User: An arginine on one helix of my target, a response regulator receiver protein, pairs with two acidic side chains of a nanobody design. What surrounds it?

Target: MRLLIAEDDAMNRDMIARRMRWEGFAITLANDGAEALHLARTEMPDLILLDMGLPKQNGWEVARQLKSDDATRHIPIIALTAYVLPEDRIKGLASGCDAYELKPIDFERLIQRIHDLTSDPAAP

Starting nanobody: QLQLVESGGGLVQAGGSLRLSCTASGSIDDSGWFRQGPGKEREFVAYIISSDGSTYYADSVKGRFTISRDNAKNTLYLQMNSLKSEDTAVYYCAAEGSDYGFTAVWGKGTRVTVSS

Folding the sequences together gives this model.
């Protein structure tokens, strides 16, 4: 199973990537929103972990673009966020995010959510 | 794991009413309704905050739609009045988990068709 992790903080990105590799995921990394869009389209990951505070192109816009494109809209997106007001959560849900996880990340819950979102009749 | 099931969709003439229900398999926190029309992006419809009952509506539905919940039944409702052809869509409920960690769960959707 292949994950795209879009996170601009190098320590957080490395921490998440190491834990996910240890769980057996193949990892592609993106440092900003533009890179996330490009890699999602070219690598075609099974799921995207998307930090909503990305520089240049914010995570909500990244999610909206991916979910509006026939080639990528099937890819589940888990939003990673430090804190959101109800209005921000509404925007994220409207952009098509499939789940949210608050930072600091609860990795057991995140891993379970990844499996739940990628578990379809054809996958497991 | 929390599961959501929508019901109450169907075919209705313009000016008519429908009530959608979303039944959760467990306790739900903040929750709401979204819709996706033919060839359109998913859009916000209505949202309700568990802690204080505050409600939010898209401008296109204000005054016509009412969100409510029945906590004893773990059920979210959307009363849709004065329906217009523009309201034709698949309606989805979404709910946030009841713990400190935010996790959104989506229903499979219920189709509403408004004929003119």
């Amino acid at each position: 199973m292949r994950l795209l992790i879009a996170e601009d903080d190098a320590m957080n990105r490395d921490m998440i990537a190491r834990r996910m590799r240890w769980e057996g995921f193949a990892i592609t990394l993106a440092n900003d929103g533009a890179e996330a869009l490009h890699l999602a389209r070219t690598e075609m990951p099974d799921l995207i972990l998307l930090d909503m505070g990305l520089p240049k192109q914010n995570g909500w816009e990244v999610a909206r673009q991916l979910k509006s494109d026939d080639a990528t809209r099937h890819i589940p997106i888990i939003a990673l966020t430090a804190y959101v007001l109800p209005e921000d959560r509404i925007k994220g849900l409207a952009s098509g995010c499939d789940a949210y996880e608050l930072k600091p990340i609860d990795f057991e819950r995140l891993i379970q959510r990844i499996h739940d979102l990628t578990s379809d009749p054809a996958a497991p | 794991q929390l599961q959501l099931v929508e019901s109450g969709g169907g075919l209705v003439q313009a000016g008519g009413s429908l009530r959608l229900s979303c039944t959760a398999s467990g306790s739900i926190d903040d929750s709401g309704w979204f819709r996706q029309g033919p060839g359109k992006e998913r859009e916000f419809v209505a949202y309700i905050i568990s802690s204080d009952g505050s409600t939010y509506y898209a401008d296109s539905v204000k005054g016509r739609f009412t969100i409510s919940r029945d906590n004893a039944k773990n059920t979210l409702y959307l009363q849709m009045n004065s329906l217009k052809s523009e309201d034709t869509a698949v309606y989805y409920c979404a709910a946030e988990g009841s713990d400190y960690g935010f996790t959104a769960v989506w229903g499979k959707g219920t189709r509403v068709t408004v004929s003119s």

Model: All structures and binding changes here are a computer model's predictions, not measurements. Numbering runs sequentially along each chain, without an antibody scheme.

That arginine is target Arg89, salt-bridged to binder Asp30 and Glu96. Nearby, target Pro86, Ile90, Leu93 and Ala94 form a hydrophobic patch covered by binder Phe34, Phe44, Tyr47, Ile49, Tyr56 and Trp106. Binder Glu41 pairs with target Arg64. Each nanobody mutant is compared with the parent sequence, the best design so far.

User: What happens with aspartate 30 to tryptophan and glycine 101 to tryptophan?

Model: Asp30 pairs with target Arg89, while Gly101 grazes target Arg109. The calculation disfavors this mutant and gives no reliable pose. Lost charge or added bulk could be responsible.

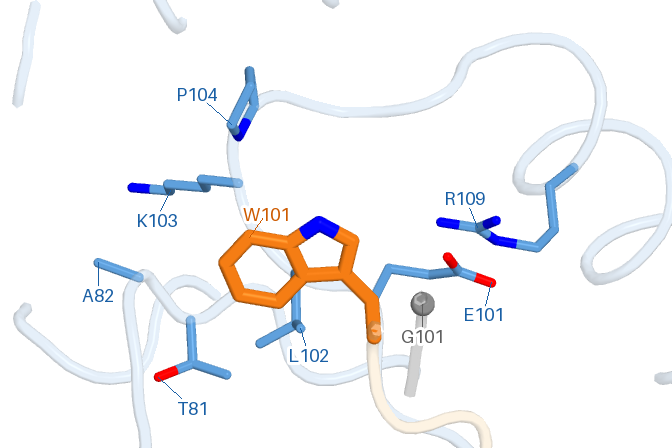
Glycine 101 to tryptophan, overlaid on the parent's pose near target Arg109, with the old side chain gray, the new orange and target residues blue. Throughout, dashed lines are the polar contacts of just the one model drawn; only those that persist from model to model count as bonds in the text.

User: And tyrosine 47 to valine with phenylalanine 102 to histidine?

Model: Tyr47 rests on target Ile90 and Leu93, and Phe102 on target Arg89 and Tyr100. The pair is disfavored. Its placement is uncertain, though valine probably covers less of the hydrophobic patch.

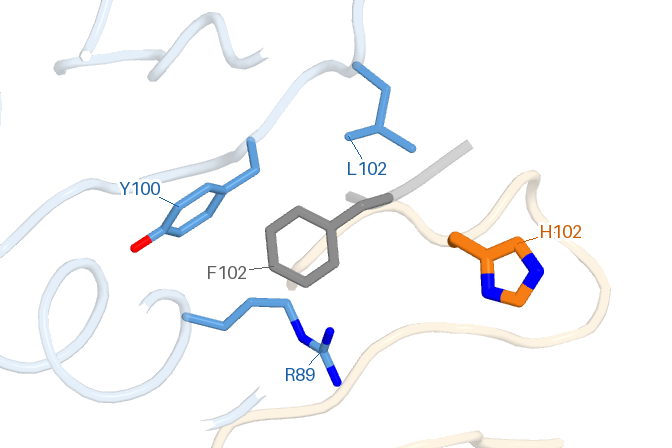
Phenylalanine 102 to histidine, overlaid near target Arg89 and Tyr100.

User: How about isoleucine 49 to valine, phenylalanine 102 to glycine and threonine 103 to glutamine?

Model: Ile49 meets target Pro86, Phe102 lies against target Arg89 and Tyr100, and Thr103 brushes target Arg113. The calculation disfavors the combination. No dependable structure emerges, but removing the ring may leave a gap.

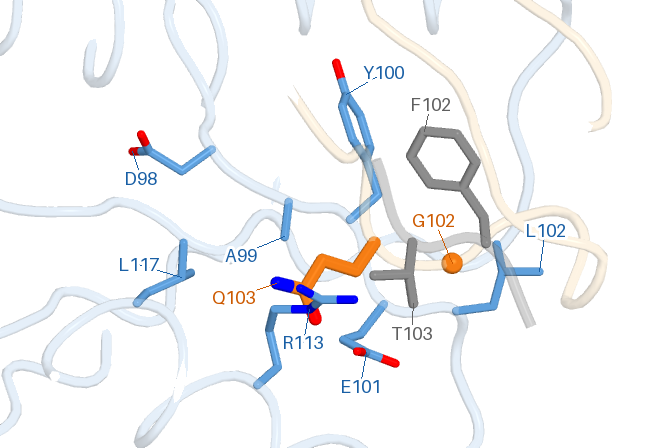
Phenylalanine 102 to glycine and threonine 103 to glutamine, overlaid near target Tyr100 and Arg113.

User: Aspartate 30 to glutamine, plus aspartate 99 to tyrosine?

Model: Asp30 bridges to target Arg89, whereas Asp99 has no stable partner. This mutant is disfavored, with no settled pose. Removing two negative charges may suit this arginine-rich site poorly.

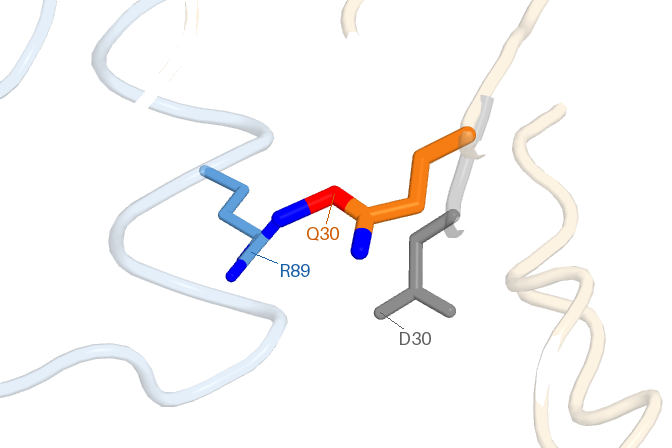
Aspartate 30 to glutamine beside target Arg89.

User: What of tyrosine 47 to aspartate, threonine 103 to arginine and alanine 104 to serine?

Model: Tyr47 covers target Ile90 and Leu93, Thr103 skims target Arg113, and Ala104 just reaches target Leu93, Asp98 and Ala99. The calculation disfavors the mutant and cannot place it confidently. A carboxylate against hydrophobic side chains is a plausible cost.

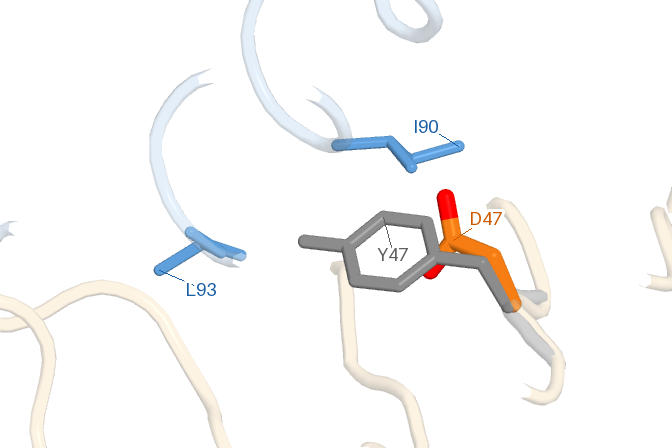
Tyrosine 47 to aspartate, overlaid near target Ile90 and Leu93.

User: Isoleucine 49 to glycine, tyrosine 56 to tryptophan and glycine 101 to glutamate?

Model: Ile49 and Tyr56 share target Pro86, Tyr56 also meets target Glu87 and Ile90, and Gly101 grazes target Arg109. Together the swaps are disfavored. Without a trustworthy pose, disrupted packing around the proline is only a guess.

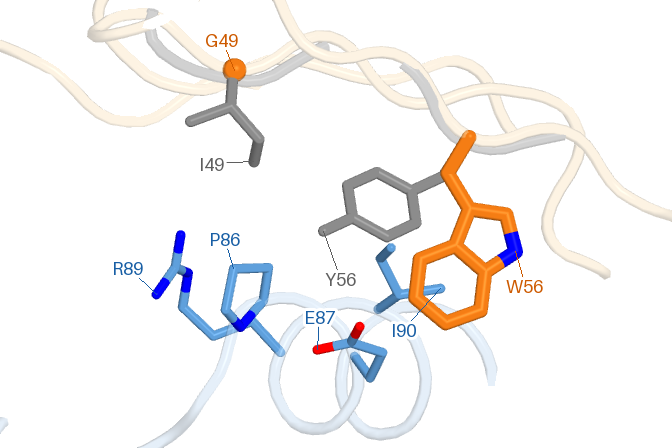
Tyrosine 56 to tryptophan and isoleucine 49 to glycine, overlaid near target Pro86 and Ile90.

User: Consider tyrosine 47 to leucine, tyrosine 100 to leucine and threonine 103 to tryptophan.

Model: Tyr47 sits on target Ile90 and Leu93, the binder's Tyr100 has no lasting contact, and Thr103 brushes target Arg113. The calculation disfavors this set, leaving its geometry unresolved. Leucine, though hydrophobic, may not replace the broad ring at 47.

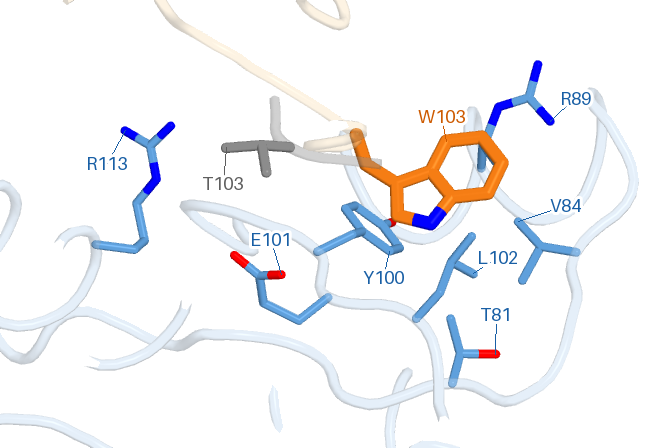
Threonine 103 to tryptophan, overlaid near target Tyr100 and Arg113.

User: What about phenylalanine 102 to glycine with alanine 104 to phenylalanine?

Model: Phe102 leans on target Arg89 and Tyr100, while Ala104 scarcely reaches target Leu93, Asp98 and Ala99. This mutant is favored by the calculation and becomes the parent sequence.

Phe104 nestles against target Gly92, Leu93 and Cys97 through Tyr100. Backbone-to-backbone hydrogen bonds join it to target Asp98, and Gly102 to target Tyr100. Binder Glu96 gains a hydrogen bond to that tyrosine, while binder Tyr56 leaves target Glu87. Gly102 also appears in a disfavored mutant, so it may help only alongside the new ring.

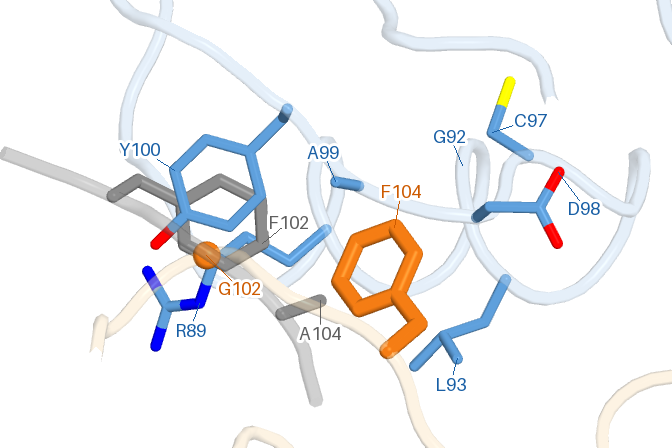
Alanine 104 to phenylalanine and phenylalanine 102 to glycine, with target Leu93, Asp98 and Tyr100.

User: Aspartate 29 to leucine, glutamate 96 to aspartate and glycine 101 to valine?

Model: Asp29 has no consistent contact, Glu96 engages target Arg89 and Tyr100, and Gly101's backbone hydrogen-bonds to target Arg113. The calculation disfavors them. Val101 keeps the backbone bond and meets target Tyr100. Asp96 keeps the salt bridge but loses its packing and the tyrosine hydrogen bond, probably because it is shorter.

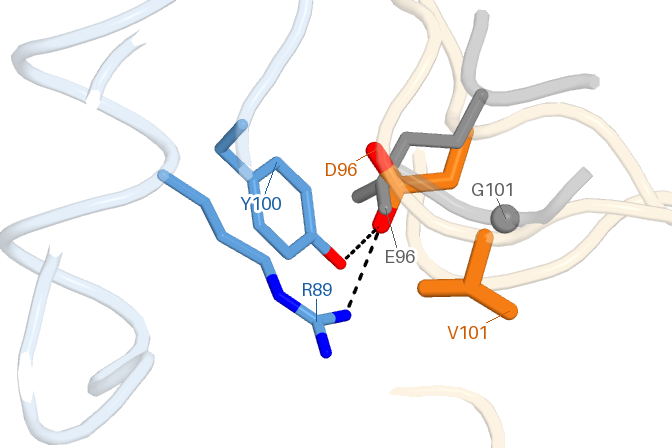
Glycine 101 to valine and glutamate 96 to aspartate, with target Arg89 and Tyr100.

User: How does isoleucine 49 to arginine fare with tyrosine 56 to lysine?

Model: Both original residues touch target Pro86, and Tyr56 also meets target Ile90. The pair is strongly disfavored, with no convincing pose. Two positive charges likely make a poor cover for this nonpolar surface.

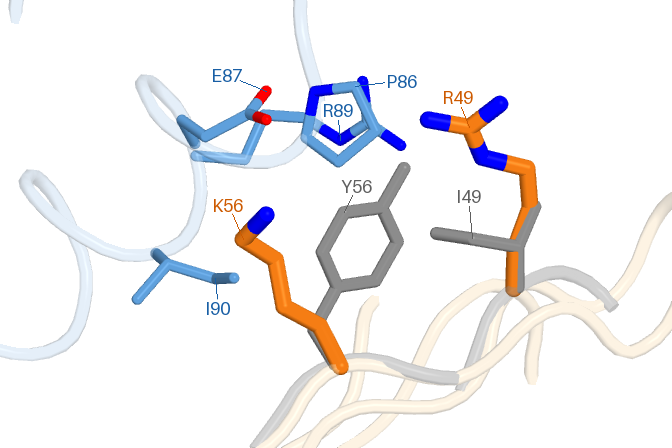
Tyrosine 56 to lysine and isoleucine 49 to arginine, overlaid near target Pro86 and Ile90.

User: Tyrosine 100 to threonine, threonine 103 to asparagine and phenylalanine 104 to arginine?

Model: Binder Tyr100 grazes target Arg109 and Arg113, Thr103 hydrogen-bonds to the latter, and Phe104 sits between target Leu93 and Tyr100. The calculation heavily disfavors this mutant. Its arrangement is uncertain, but trading the packed ring for a charge seems costly.

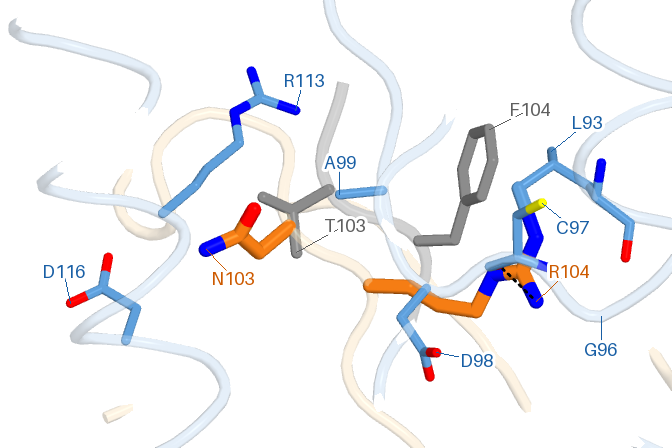
Phenylalanine 104 to arginine and threonine 103 to asparagine, with target Leu93, Asp98 and Arg113.

User: And aspartate 30 to tyrosine, glutamate 96 to aspartate and phenylalanine 104 to asparagine?

Model: Both acids pair with target Arg89, and Phe104 lies against target Gly92, Leu93 and Cys97 through Tyr100. These swaps are disfavored. Tyr30 touches the arginine without a salt bridge, and Asn104 adds hydrogen bonds but packs less widely. Binder Gly102 loses its bond to target Tyr100. Gains elsewhere, including a bridge from binder Asp99 to target Arg89, apparently fail to compensate.

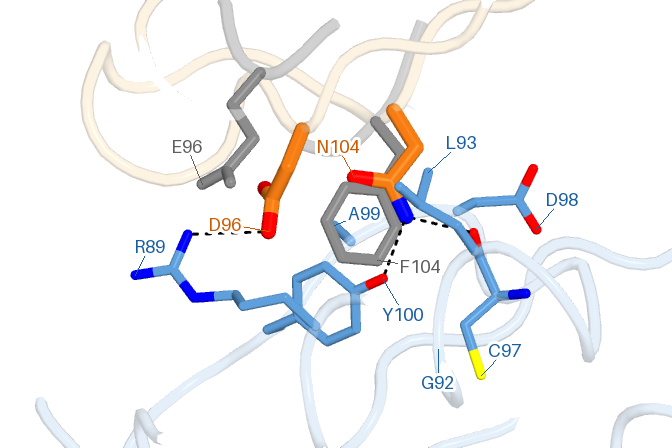
Phenylalanine 104 to asparagine and glutamate 96 to aspartate, with target Arg89, Cys97 and Tyr100.

User: Glycine 101 to serine, threonine 103 to asparagine and phenylalanine 104 to tyrosine?

Model: Gly101 and Thr103 hydrogen-bond to target Arg113, and Phe104's contacts include target Gly92. The calculation disfavors the trio. Both bonds to the arginine disappear, and Tyr104 keeps most of the packing but misses target Gly92. Either loss could matter.

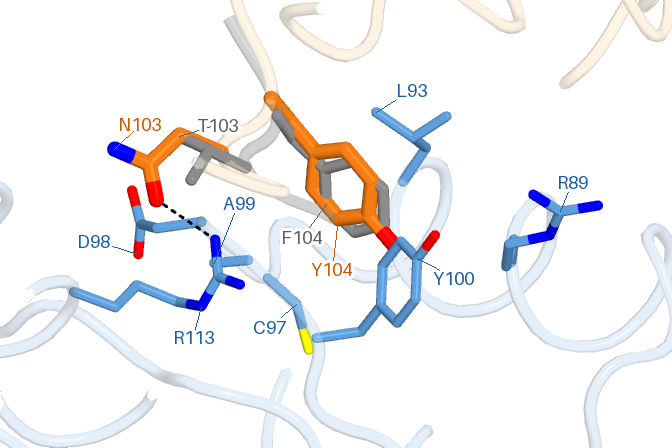
Phenylalanine 104 to tyrosine and threonine 103 to asparagine, with target Leu93, Tyr100 and Arg113.

User: What follows from tyrosine 47 to isoleucine, tyrosine 56 to tryptophan and tyrosine 100 to leucine?

Model: Tyr47 and Tyr56 together cover target Pro86, Ile90 and Leu93, while binder Tyr100 skims target Arg109 and Arg113. This mutant is disfavored by a wide margin. No pose is reliable, perhaps because the patch needs the shapes of the first two tyrosines.

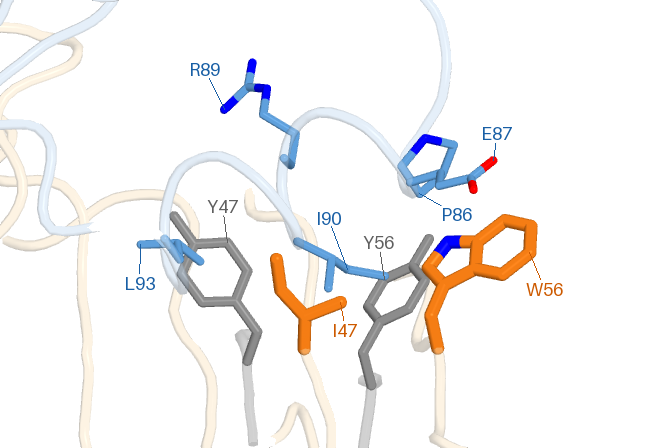
Tyrosine 47 to isoleucine and tyrosine 56 to tryptophan, with target Pro86, Ile90 and Leu93.

User: Glycine 102 to methionine with phenylalanine 104 to glutamine?

Model: Their backbones bond to target Tyr100 and Asp98 respectively, and the ring packs broadly. The calculation strongly disfavors the pair and yields no firm placement. Methionine may crowd the backbone pairing, while glutamine gives up aromatic surface.

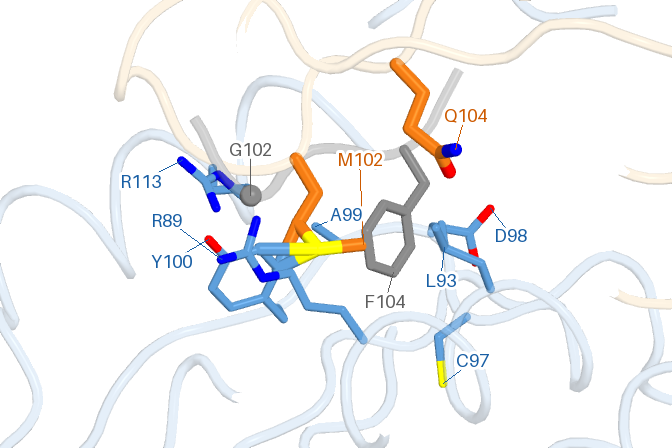
Phenylalanine 104 to glutamine and glycine 102 to methionine, with target Leu93, Asp98 and Tyr100.

User: What about just glutamate 96 to aspartate and glycine 101 to valine?

Model: Glu96 holds target Arg89 and Tyr100, and Gly101 bonds to target Arg113. The mutant is sharply disfavored, with no clear pose. A shorter acid may again be the problem, but the contacts don't explain why the version including Leu29 suffers less.

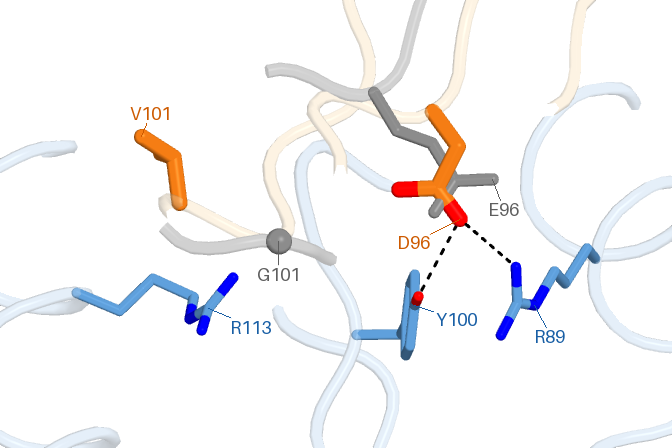
Glutamate 96 to aspartate and glycine 101 to valine, with target Arg89, Tyr100 and Arg113.

User: Tyrosine 100 to asparagine, glycine 101 to valine and threonine 103 to arginine?

Model: Binder Tyr100 brushes target Arg109 and Arg113, and the other two hydrogen-bond to the latter. The calculation favors this mutant, making it the parent sequence.

Asn100 hydrogen-bonds to target Arg113, Val101's backbone bonds to both arginines, and Arg103 lies along target Arg113 and Leu117. Binder Tyr47 gains contact with target Arg89, and binder Ala94 with target Leu93. Val101 and Arg103 each occur in disfavored mutants too, so any benefit likely depends on the accompanying residues.

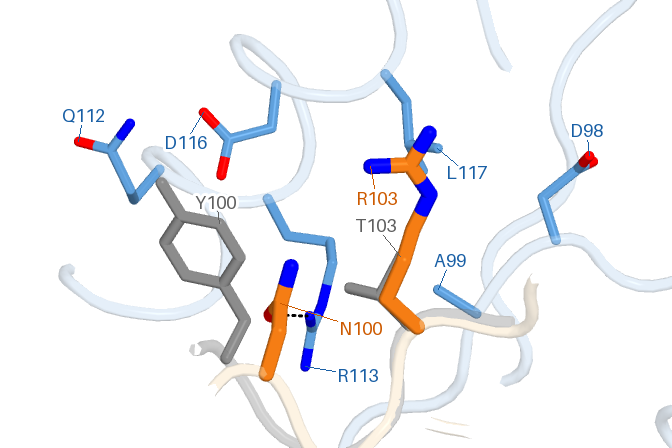
Threonine 103 to arginine and tyrosine 100 to asparagine, with target Arg113 and Leu117.

User: And tyrosine 56 to valine with asparagine 100 to glutamine?

Model: Tyr56 spans target Pro86 and Ile90, and Asn100 bonds to target Arg113. These swaps are strongly disfavored. Val56 no longer reaches the proline, and Gln100 merely grazes the arginine, suggesting that length matters at one or both positions.

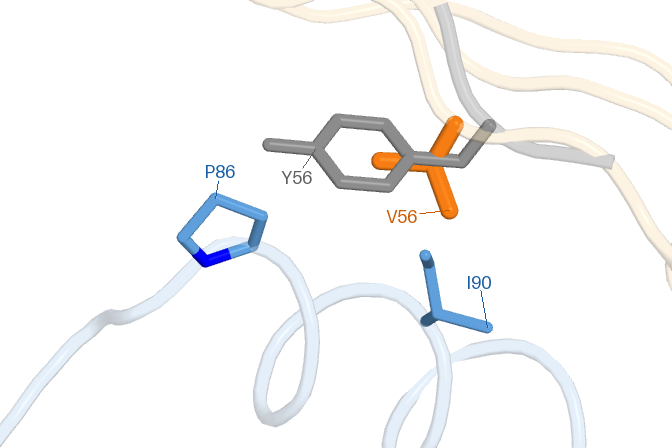
Tyrosine 56 to valine, with target Pro86 and Ile90.

User: Isoleucine 49 to valine with serine 54 to arginine?

Model: Ile49 rests on target Pro86, and Ser54 has no regular partner. The pair is favored by the calculation and carried forward. Val49 keeps the proline contact, while Arg54 only brushes that residue. Elsewhere, binder Asp29 gains a salt bridge to target Arg89, binder Asp30 packs against the same arginine, and binder Tyr47 reaches target Pro86. The benefit may therefore be indirect, and neither swap can be credited alone.

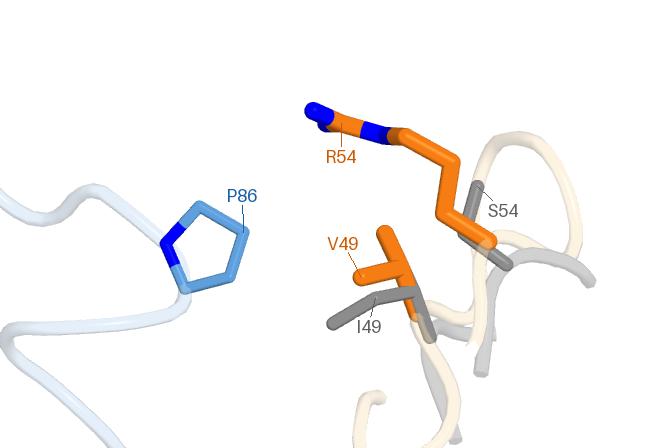
Isoleucine 49 to valine and serine 54 to arginine beside target Pro86.

User: Which design comes out best, and what does this target want?

Model: That last mutant does: QLQLVESGGGLVQAGGSLRLSCTASGSIDDSGWFRQGPGKEREFVAYIVSSDGRTYYADSVKGRFTISRDNAKNTLYLQMNSLKSEDTAVYYCAAEGSDNVGRFVWGKGTRVTVSS

It carries Val49, Arg54, Asn100, Val101, Gly102, Arg103 and Phe104. The calculation strongly favors it over the start and predicts its interface confidently.

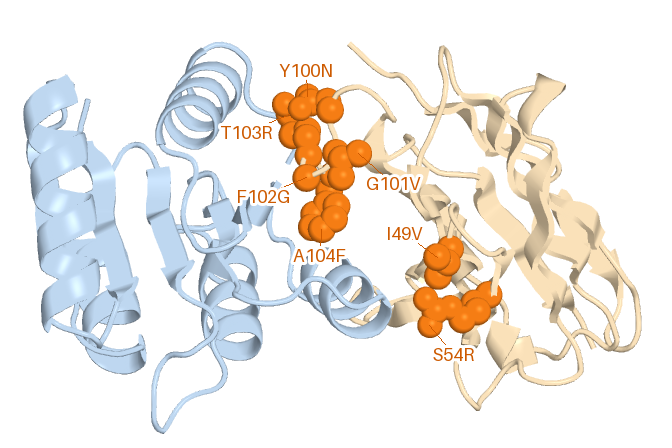
The final complex, with the target pale blue, the binder pale orange and side chains differing from the start as orange spheres.

The predictions favor a hydrophobic cover over target Pro86, Ile90 and Leu93, supplied by binder Tyr47, Tyr56 and Val49 along with the unvaried Phe34, Phe44 and Trp106. Around target Arg89 they favor acids at binder positions 29, 30 and 96, the last a glutamate long enough to hydrogen-bond to target Tyr100.

They also favor binder Phe104 together with Gly102, combining ring packing with backbone bonds to target Asp98 and Tyr100. Binder Asn100, Val101 and Arg103 are favored as a group against the target helix bearing Arg109, Arg113 and Leu117.

Since the swaps all come in combinations, the cautions are inferences. The predictions argue against charges on the hydrophobic patch, replacing binder Tyr47, Tyr56 or Phe104, removing the acid at 30, or shortening the one at 96.